# Side-chain changes at the interface between a minibinder and CutA

Target sequence: MKPVLIYITTASEAEAKEIALSLLNARLIAAANIIPGAISLYRWCGEIEEASECVLVAKTRGELADAAVKQAEKMHSYECPGILVLPVSSGSETYFDWIAAETGDLK

Starting binder sequence: GVSERERRQYEAREKDLLRQIWEAKRLVEENEGSERAAELKAELKSLQRQFKAHIKEMKRLGLMN

Here is the predicted structure of the unmutated complex.
């Protein structure tokens, strides 16, 4: 099993928490980090704009990534949310085993 | 400053607007390709604008980062 990170930017910490809890309850992710205080710089209509955002980093198995992304999209306030899947090339084997144990069907 | 009661009211409205956006997204998906799709998408955009304005106000008031 190869884990992935799912990198999500949200307008607020509360939004990030709602998304993370929904994904955890559905066993679509094993864990999430919520990091407030991101300064986002981006192009919009020919200008560079700035916003204060929150970063949500979720951890799951690669085979669940598509389902986790689709659920996050349904819950996201933005029309075009920044949701990216990042492959994990290596890491702690016991942590990978834990991710597998805490995601997917209970049986 | 903003009182703790006022802070809770702003936080509750944030959650309420977010839930309304979830429902609006569901309605758009369920009515994709229908005659109602344009109206439902306009309602979703209106809610998204309201949410963004509310978040901006909360940040201006020091209620979030």
């Amino acid at each position: 099993m190869k884990p992935v990170l799912i990198y999500i930017t949200t307008a607020s910490e509360a939004e990030a928490k709602e998304i993370a809890l929904s994904l955890l309850n559905a066993r679509l992710i094993a864990a999430a980090n919520i990091i407030p205080g991101a300064i986002s710089l981006y192009r919009w209509c020919g200008e560079i704009e700035e916003a204060s955002e929150c970063v949500l980093v979720a951890k799951t198995r690669g085979e669940l990534a598509d389902a986790a992304v689709k659920q996050a999209e349904k819950m996201h306030s933005y029309e075009c949310p920044g949701i990216l899947v990042l492959p994990v090339s290596s890491g702690s084997e016991t942590y990978f085993d834990w991710i597998a144990a805490e995601t997917g069907d209970l049986k | 400053g903003v009182s703790e009661r006022e802070r809770r009211q702003y936080e509750a409205r944030e959650k309420d607007l977010l839930r309304q956006i979830w429902e609006a997204k569901r309605l758009v998906e369920e009515n994709e390709g229908s005659e109602r799709a344009a109206e439902l998408k306009a309602e979703l955009k209106s809610l998204q604008r309201q949410f963004k304005a509310h978040i901006k106000e909360m940040k201006r008031l020091g209620l979030m980062n």

The target was the divalent-cation tolerance protein CutA from Alphaproteobacteria, and the binder was a 65-residue minibinder. The site on CutA included Ala11 and Ser12 in a loop, helical Glu15 and Glu18, strand residues Gly37 and Ser52, and the stretch from Glu73 to Glu79, where a helix gave way to a loop. The binder presented positions 14, 18, 21, 22 and 25 from its first helix, 48, 51, 55 and 59 from its second, and 64 and 65 from its tail.

All structures were computed, and the effect of each mutation was inferred from the predicted interface rather than measured. Each candidate was made from, and compared with, the best design so far, called the parent sequence. Mutated positions always belong to the binder.

## Glutamate 14 to glycine and lysine 15 to valine

With these mutations, the candidate ranked far below the parent sequence in predicted binding. Glu14 had hydrogen-bonded to target Ser12, while Lys15 only grazed target Glu18. The candidate could not be placed reliably. Glycine cannot supply that side-chain bond, and both replacements may have weakened the helix.

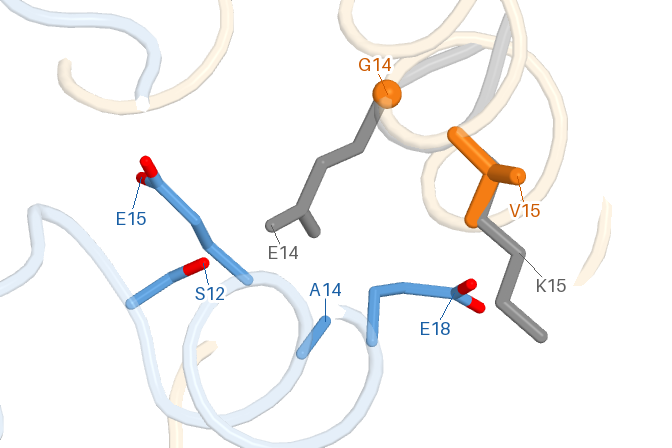
Glutamate 14 to glycine and lysine 15 to valine near target Ser12, Glu15 and Glu18, with old side chains gray, new ones orange and target residues blue. Only one of the repeated predictions is pictured each time, with dashes for its possible hydrogen bonds; some don't hold up in repeat predictions, and the text doesn't count them.

## Leucine 18 to phenylalanine and isoleucine 55 to lysine

Taken together, these mutations appeared to disfavor predicted binding strongly. Leu18 had rested against target Glu15, and Ile55 against target Ala11. No dependable pose emerged, perhaps because a rigid ring or a charge suited these nonpolar contacts poorly.

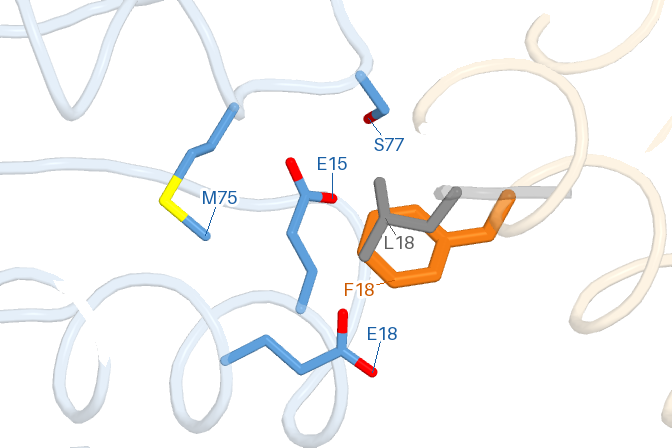
Leucine 18 to phenylalanine, with target Glu15, Glu18, Met75 and Ser77.

## Lysine 25 to phenylalanine, glutamate 29 to tyrosine and lysine 45 to leucine

This candidate was classed as sharply reducing predicted affinity, and its placement was uncertain. Lys25 had hydrogen-bonded to the target backbone at Glu73, His76 and Tyr78, which phenylalanine cannot do. Glu29 and Lys45 had only brushed the target, making position 25 the likeliest cause.

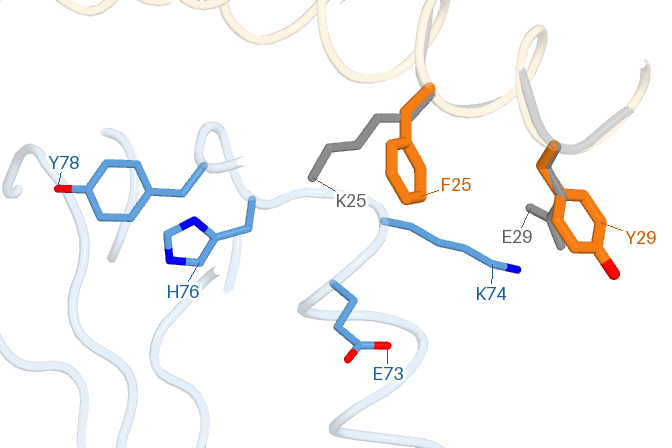
Lysine 25 to phenylalanine and glutamate 29 to tyrosine, overlaid on the parent pose beside target Glu73, Lys74 and His76.

## Phenylalanine 51 to tyrosine and isoleucine 55 to valine

This variant was predicted to associate more readily than the parent sequence. Tyr51 kept the ring's contact with target Ser77 and added a hydrogen bond to target Ser12, while the smaller Val55 still met target Ala11. The new hydroxyl offered a plausible explanation, although neither mutation was tested alone. Both were carried forward.

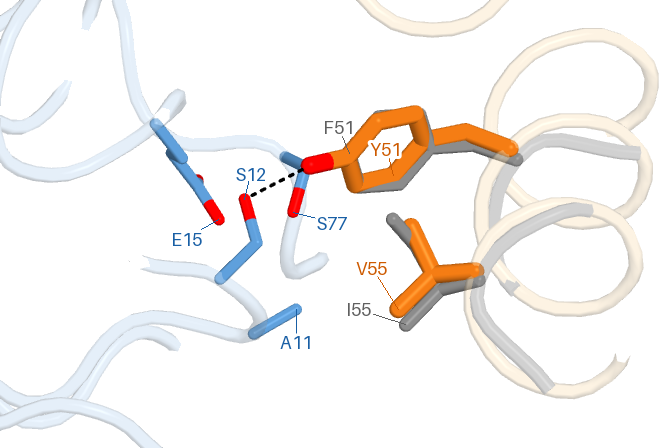
Phenylalanine 51 to tyrosine and isoleucine 55 to valine, with target Ala11, Ser12 and Ser77.

## Tryptophan 22 to arginine, methionine 64 to isoleucine and asparagine 65 to glutamine

The model suggested that these mutations left affinity higher than before. Like tryptophan, Arg22 lay against target Glu18 and Met75 and hydrogen-bonded to the Met75 backbone, but it also formed a salt bridge with Glu18. Gln65 kept its backbone bond to target Ser52 and gained a hydrogen bond to the backbone of target Gly37. Ile64 largely gave up methionine's contact with target Ser12. Either new polar contact could have helped, and all three mutations entered the parent sequence.

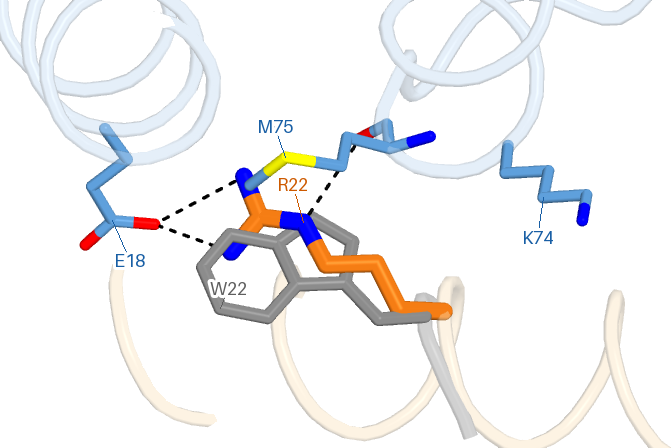
Tryptophan 22 to arginine, with target Glu18, Lys74 and Met75.

## Lysine 25 to aspartate and valine 55 to tyrosine

In this variant, the binder's predicted hold was much weaker, with no reliable pose. Aspartate could not donate the hydrogen bonds that Lys25 made to the target backbone, and tyrosine may have been too large beside target Ala11.

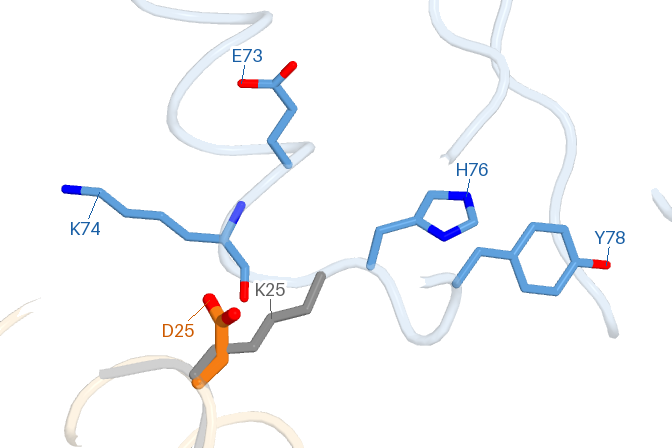
Lysine 25 to aspartate, overlaid on the parent pose beside target Glu73, His76 and Tyr78.

## Leucine 18 to arginine, valine 55 to isoleucine and glutamine 65 to asparagine

With these mutations, the binder likely ranked far below the parent sequence in predicted affinity. Arg18 contacted target Ala14 and Glu15 and formed a salt bridge with target Glu18. However, binder Arg22 lost its packing against that glutamate and its bond to the target Met75 backbone, suggesting that the arginines competed. Binder Tyr51 switched its hydrogen bond from target Ser12 to Glu15. Asn65 did not bond to target Gly37, while Ile55 still touched target Ala11.

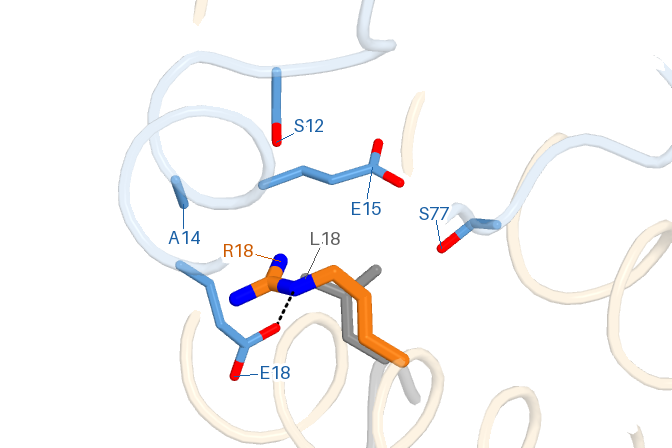
Leucine 18 to arginine, with target Ala14, Glu15 and Glu18.

## Isoleucine 21 to tyrosine, valine 55 to tryptophan and lysine 59 to serine

This combination appeared strongly unfavorable to predicted binding and left the pose unresolved. Large rings replaced the compact side chains facing target Ser77 and Ala11. Serine was probably too short to reach the target backbone at Ala11 and Ser52, as Lys59 had.

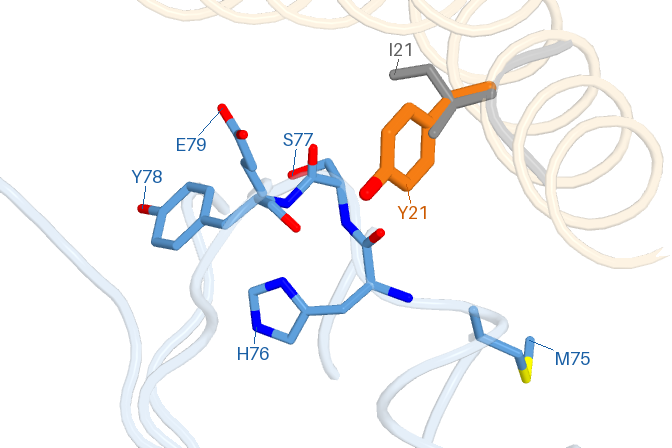
Isoleucine 21 to tyrosine, overlaid on the parent pose beside target His76, Ser77 and Tyr78.

## Leucine 18 to arginine and lysine 59 to arginine

This pair was classed as greatly reducing modelled affinity. Arg59 reproduced the lysine's contacts. Arg18 again paired with target Glu18, and binder Arg22 lost the same contacts as before. Binder Gln65 traded its bond to target Gly37 for packing against target Pro36.

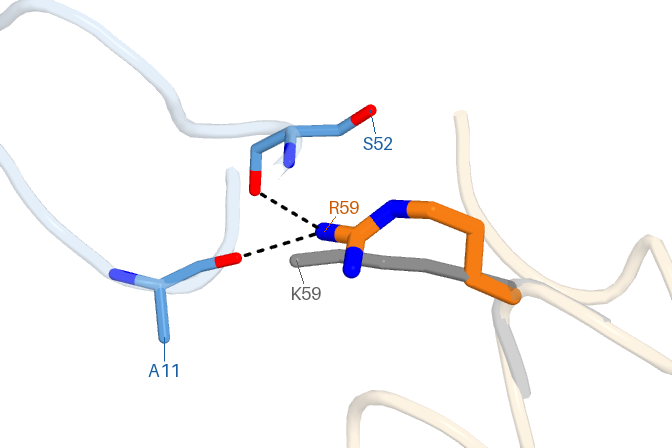
Lysine 59 to arginine, with target Ala11 and Ser52.

## Isoleucine 21 to alanine, arginine 22 to valine and lysine 52 to valine

This candidate was expected to associate far less readily than the parent sequence, and had no trustworthy pose. Alanine offered less surface to target Ser77, and valine could not replace the bonds from Arg22 to target Glu18 and Met75. Binder Lys52 had made no consistent contact.

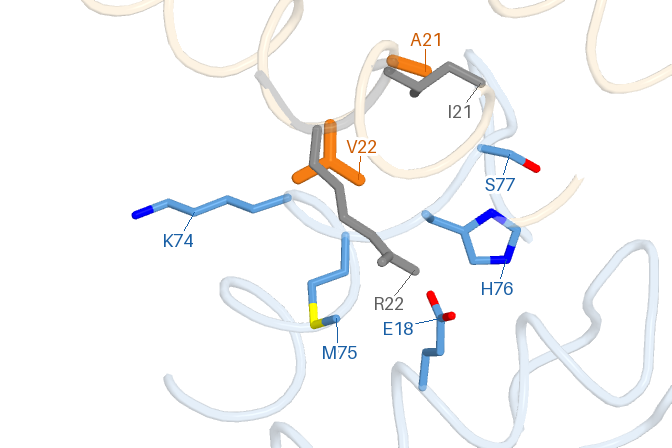
Isoleucine 21 to alanine and arginine 22 to valine, overlaid on the parent pose beside target Glu18, Met75 and Ser77.

## Isoleucine 21 to threonine, lysine 25 to glycine and glutamine 48 to serine

The model put affinity far lower than before and settled on no clear arrangement. Gln48 had hydrogen-bonded to the backbone of target Ser77 and leaned on target Glu79. Shortening it along with Ile21 and Lys25 probably removed much of the grip on this loop.

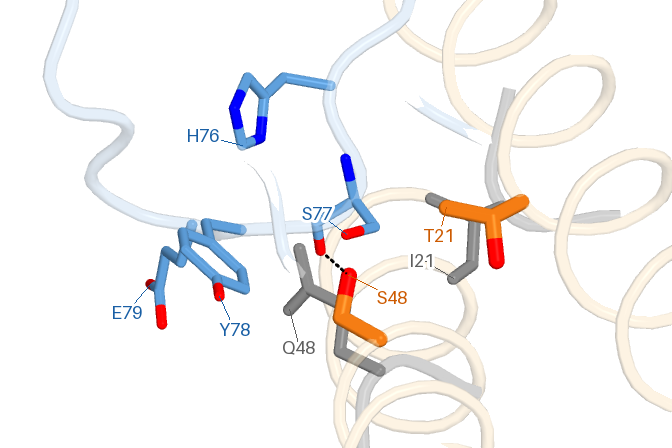
Isoleucine 21 to threonine and glutamine 48 to serine, with target Ser77, Tyr78 and Glu79.

## Leucine 18 to arginine and lysine 52 to arginine

The binder's predicted hold was weaker in this variant, though the drop was smaller than in the earlier Arg18 candidates. Arg52 gained contact with target Tyr78, which may have compensated in part. Arg18 once more bridged to target Glu18 as binder Arg22 lost contacts, and binder Gln65 lost its bond to target Gly37.

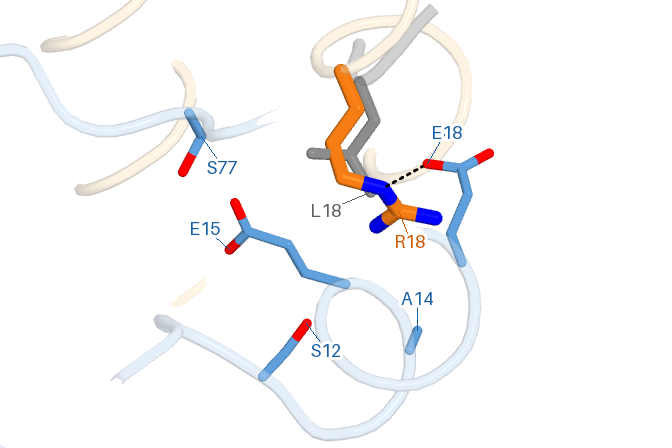
Leucine 18 to arginine, with target Ser12, Ala14, Glu15 and Glu18.

## Lysine 25 to glutamate, glutamate 29 to glutamine and lysine 59 to histidine

With these mutations, predicted binding fell far below that of the parent sequence, and the pose was uncertain. Both lysines that had bonded to the target backbone were gone: glutamate reversed one charge, and histidine had less reach. Position 29 had scarcely touched target Lys74 and probably mattered less.

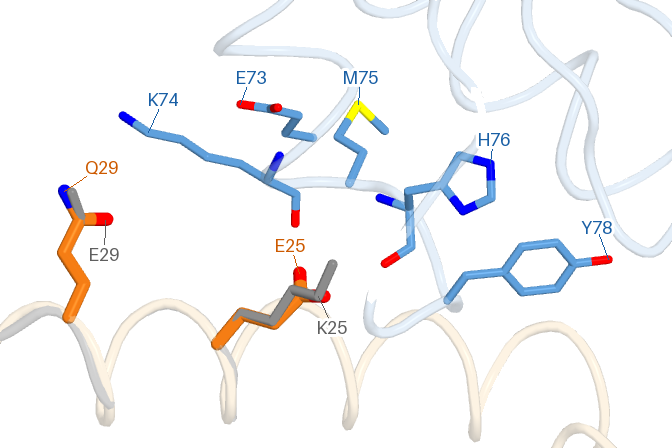
Lysine 25 to glutamate and glutamate 29 to glutamine, overlaid on the parent pose beside target Glu73, Lys74 and His76.

## Glutamate 14 to histidine, leucine 18 to asparagine and arginine 22 to methionine

Together, these mutations appeared to disfavor modelled binding heavily. They altered the partners of target Ser12, Glu15 and Glu18 at once, removing the charge at position 22 and the nonpolar surface at 18. Without a credible pose, their effects could not be separated.

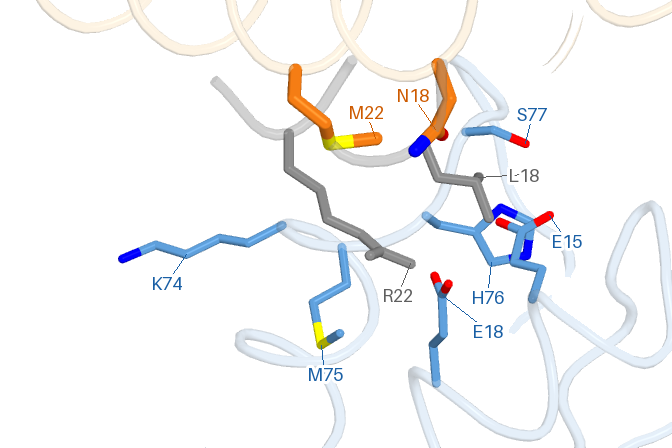
Leucine 18 to asparagine and arginine 22 to methionine, with target Glu15, Glu18 and Met75.

## Isoleucine 21 to serine and lysine 59 to tryptophan

This mutant was classed as markedly reducing predicted affinity and could not be positioned with confidence. Serine probably covered target Ser77 poorly, and a rigid indole was unlikely to reproduce the lysine's bonds to target Ala11 and Ser52.

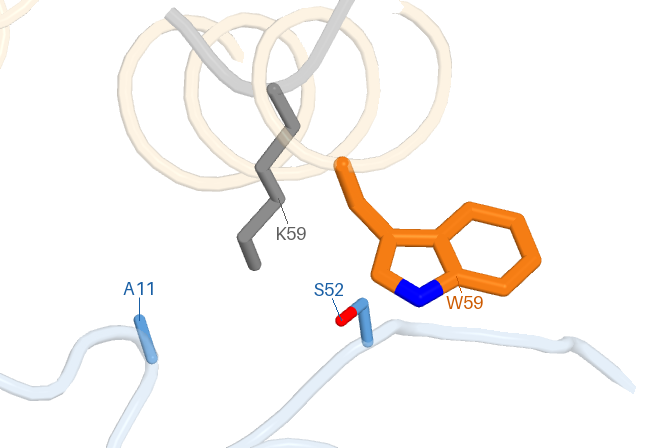
Lysine 59 to tryptophan, with target Ala11 and Ser52.

## Leucine 18 to lysine and arginine 22 to methionine

This variant was predicted to associate much less readily than the parent sequence. Lys18 formed salt bridges with target Glu15 and Glu18 and touched target Ser77, while Met22 kept only the packing against target Met75. Binder Lys45 and Gln48 gained contacts with target Glu79 and Tyr78, respectively, but binder Glu14, Tyr51 and Val55 lost theirs with target Ser12 and Ala11. The new salt bridges apparently did not offset those losses.

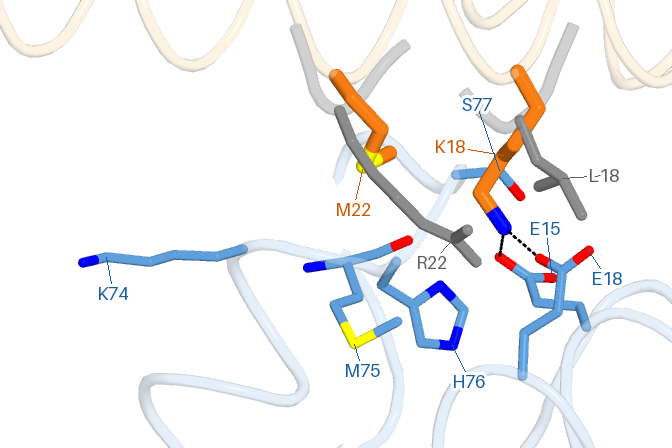
Leucine 18 to lysine and arginine 22 to methionine, with target Glu15, Glu18, Met75 and Ser77.

## Leucine 18 to methionine and lysine 25 to arginine

The model suggested that these mutations left affinity much lower than before. Met18 spread across target Ala14, Glu15 and Glu18. Arg25 bonded to the target backbone at Lys74 and His76 instead of Glu73 and His76. Binder Tyr51 gained a bond to target Glu15, while binder Gln48 lost its bond to target Ser77. These modest shifts did not readily explain so large a decline.

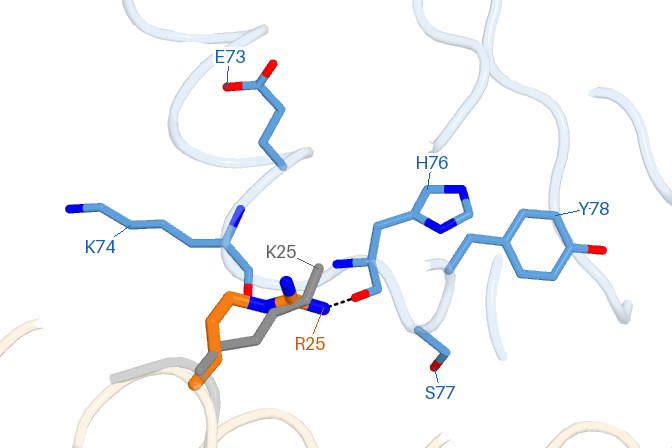
Lysine 25 to arginine, with target Glu73, Lys74 and His76.

## The final design and what the predictions favored

The best design was the fifth candidate, which carried Arg22, Tyr51, Val55, Ile64 and Gln65. Its predicted binding ranked far above that of the starting design, and its interface was modelled with confidence.

Final binder sequence: GVSERERRQYEAREKDLLRQIREAKRLVEENEGSERAAELKAELKSLQRQYKAHVKEMKRLGLIQ

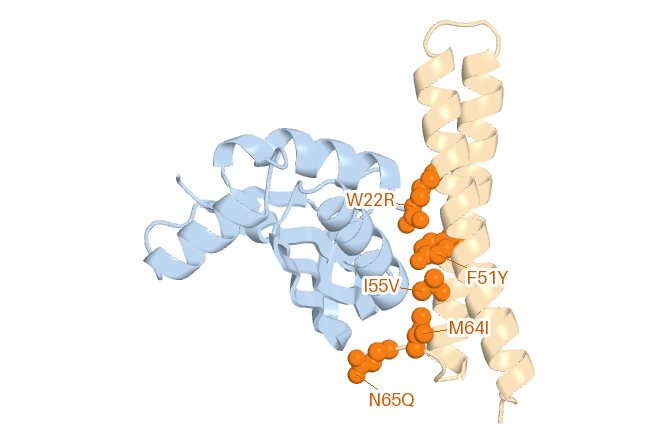
The final complex, with the target pale blue, the binder pale orange and side chains differing from the start as orange spheres.

Because mutations always came in groups, the preferences at individual positions remained inferences. The predictions favored long hydrogen-bond donors directed at the target backbone: Lys25 at Glu73 and His76, Gln48 at Ser77, Lys59 at Ala11 and Ser52, and Gln65 at Gly37. They favored Arg22 as the partner of target Glu18 and Met75, and Glu14 and Tyr51 as hydrogen-bonding partners of target Ser12. Compact aliphatic side chains suited the remaining contacts, with Leu18 on target Glu15, Ile21 on target Ser77 and Val55 on target Ala11.

The predictions argued against candidates with large rings or a charge at binder position 55, smaller or aromatic residues at 21, an uncharged residue at 22, or any tested replacement of Lys25 or Lys59. They also disfavored those with a positive charge at binder position 18, even though it formed salt bridges with the target's glutamates.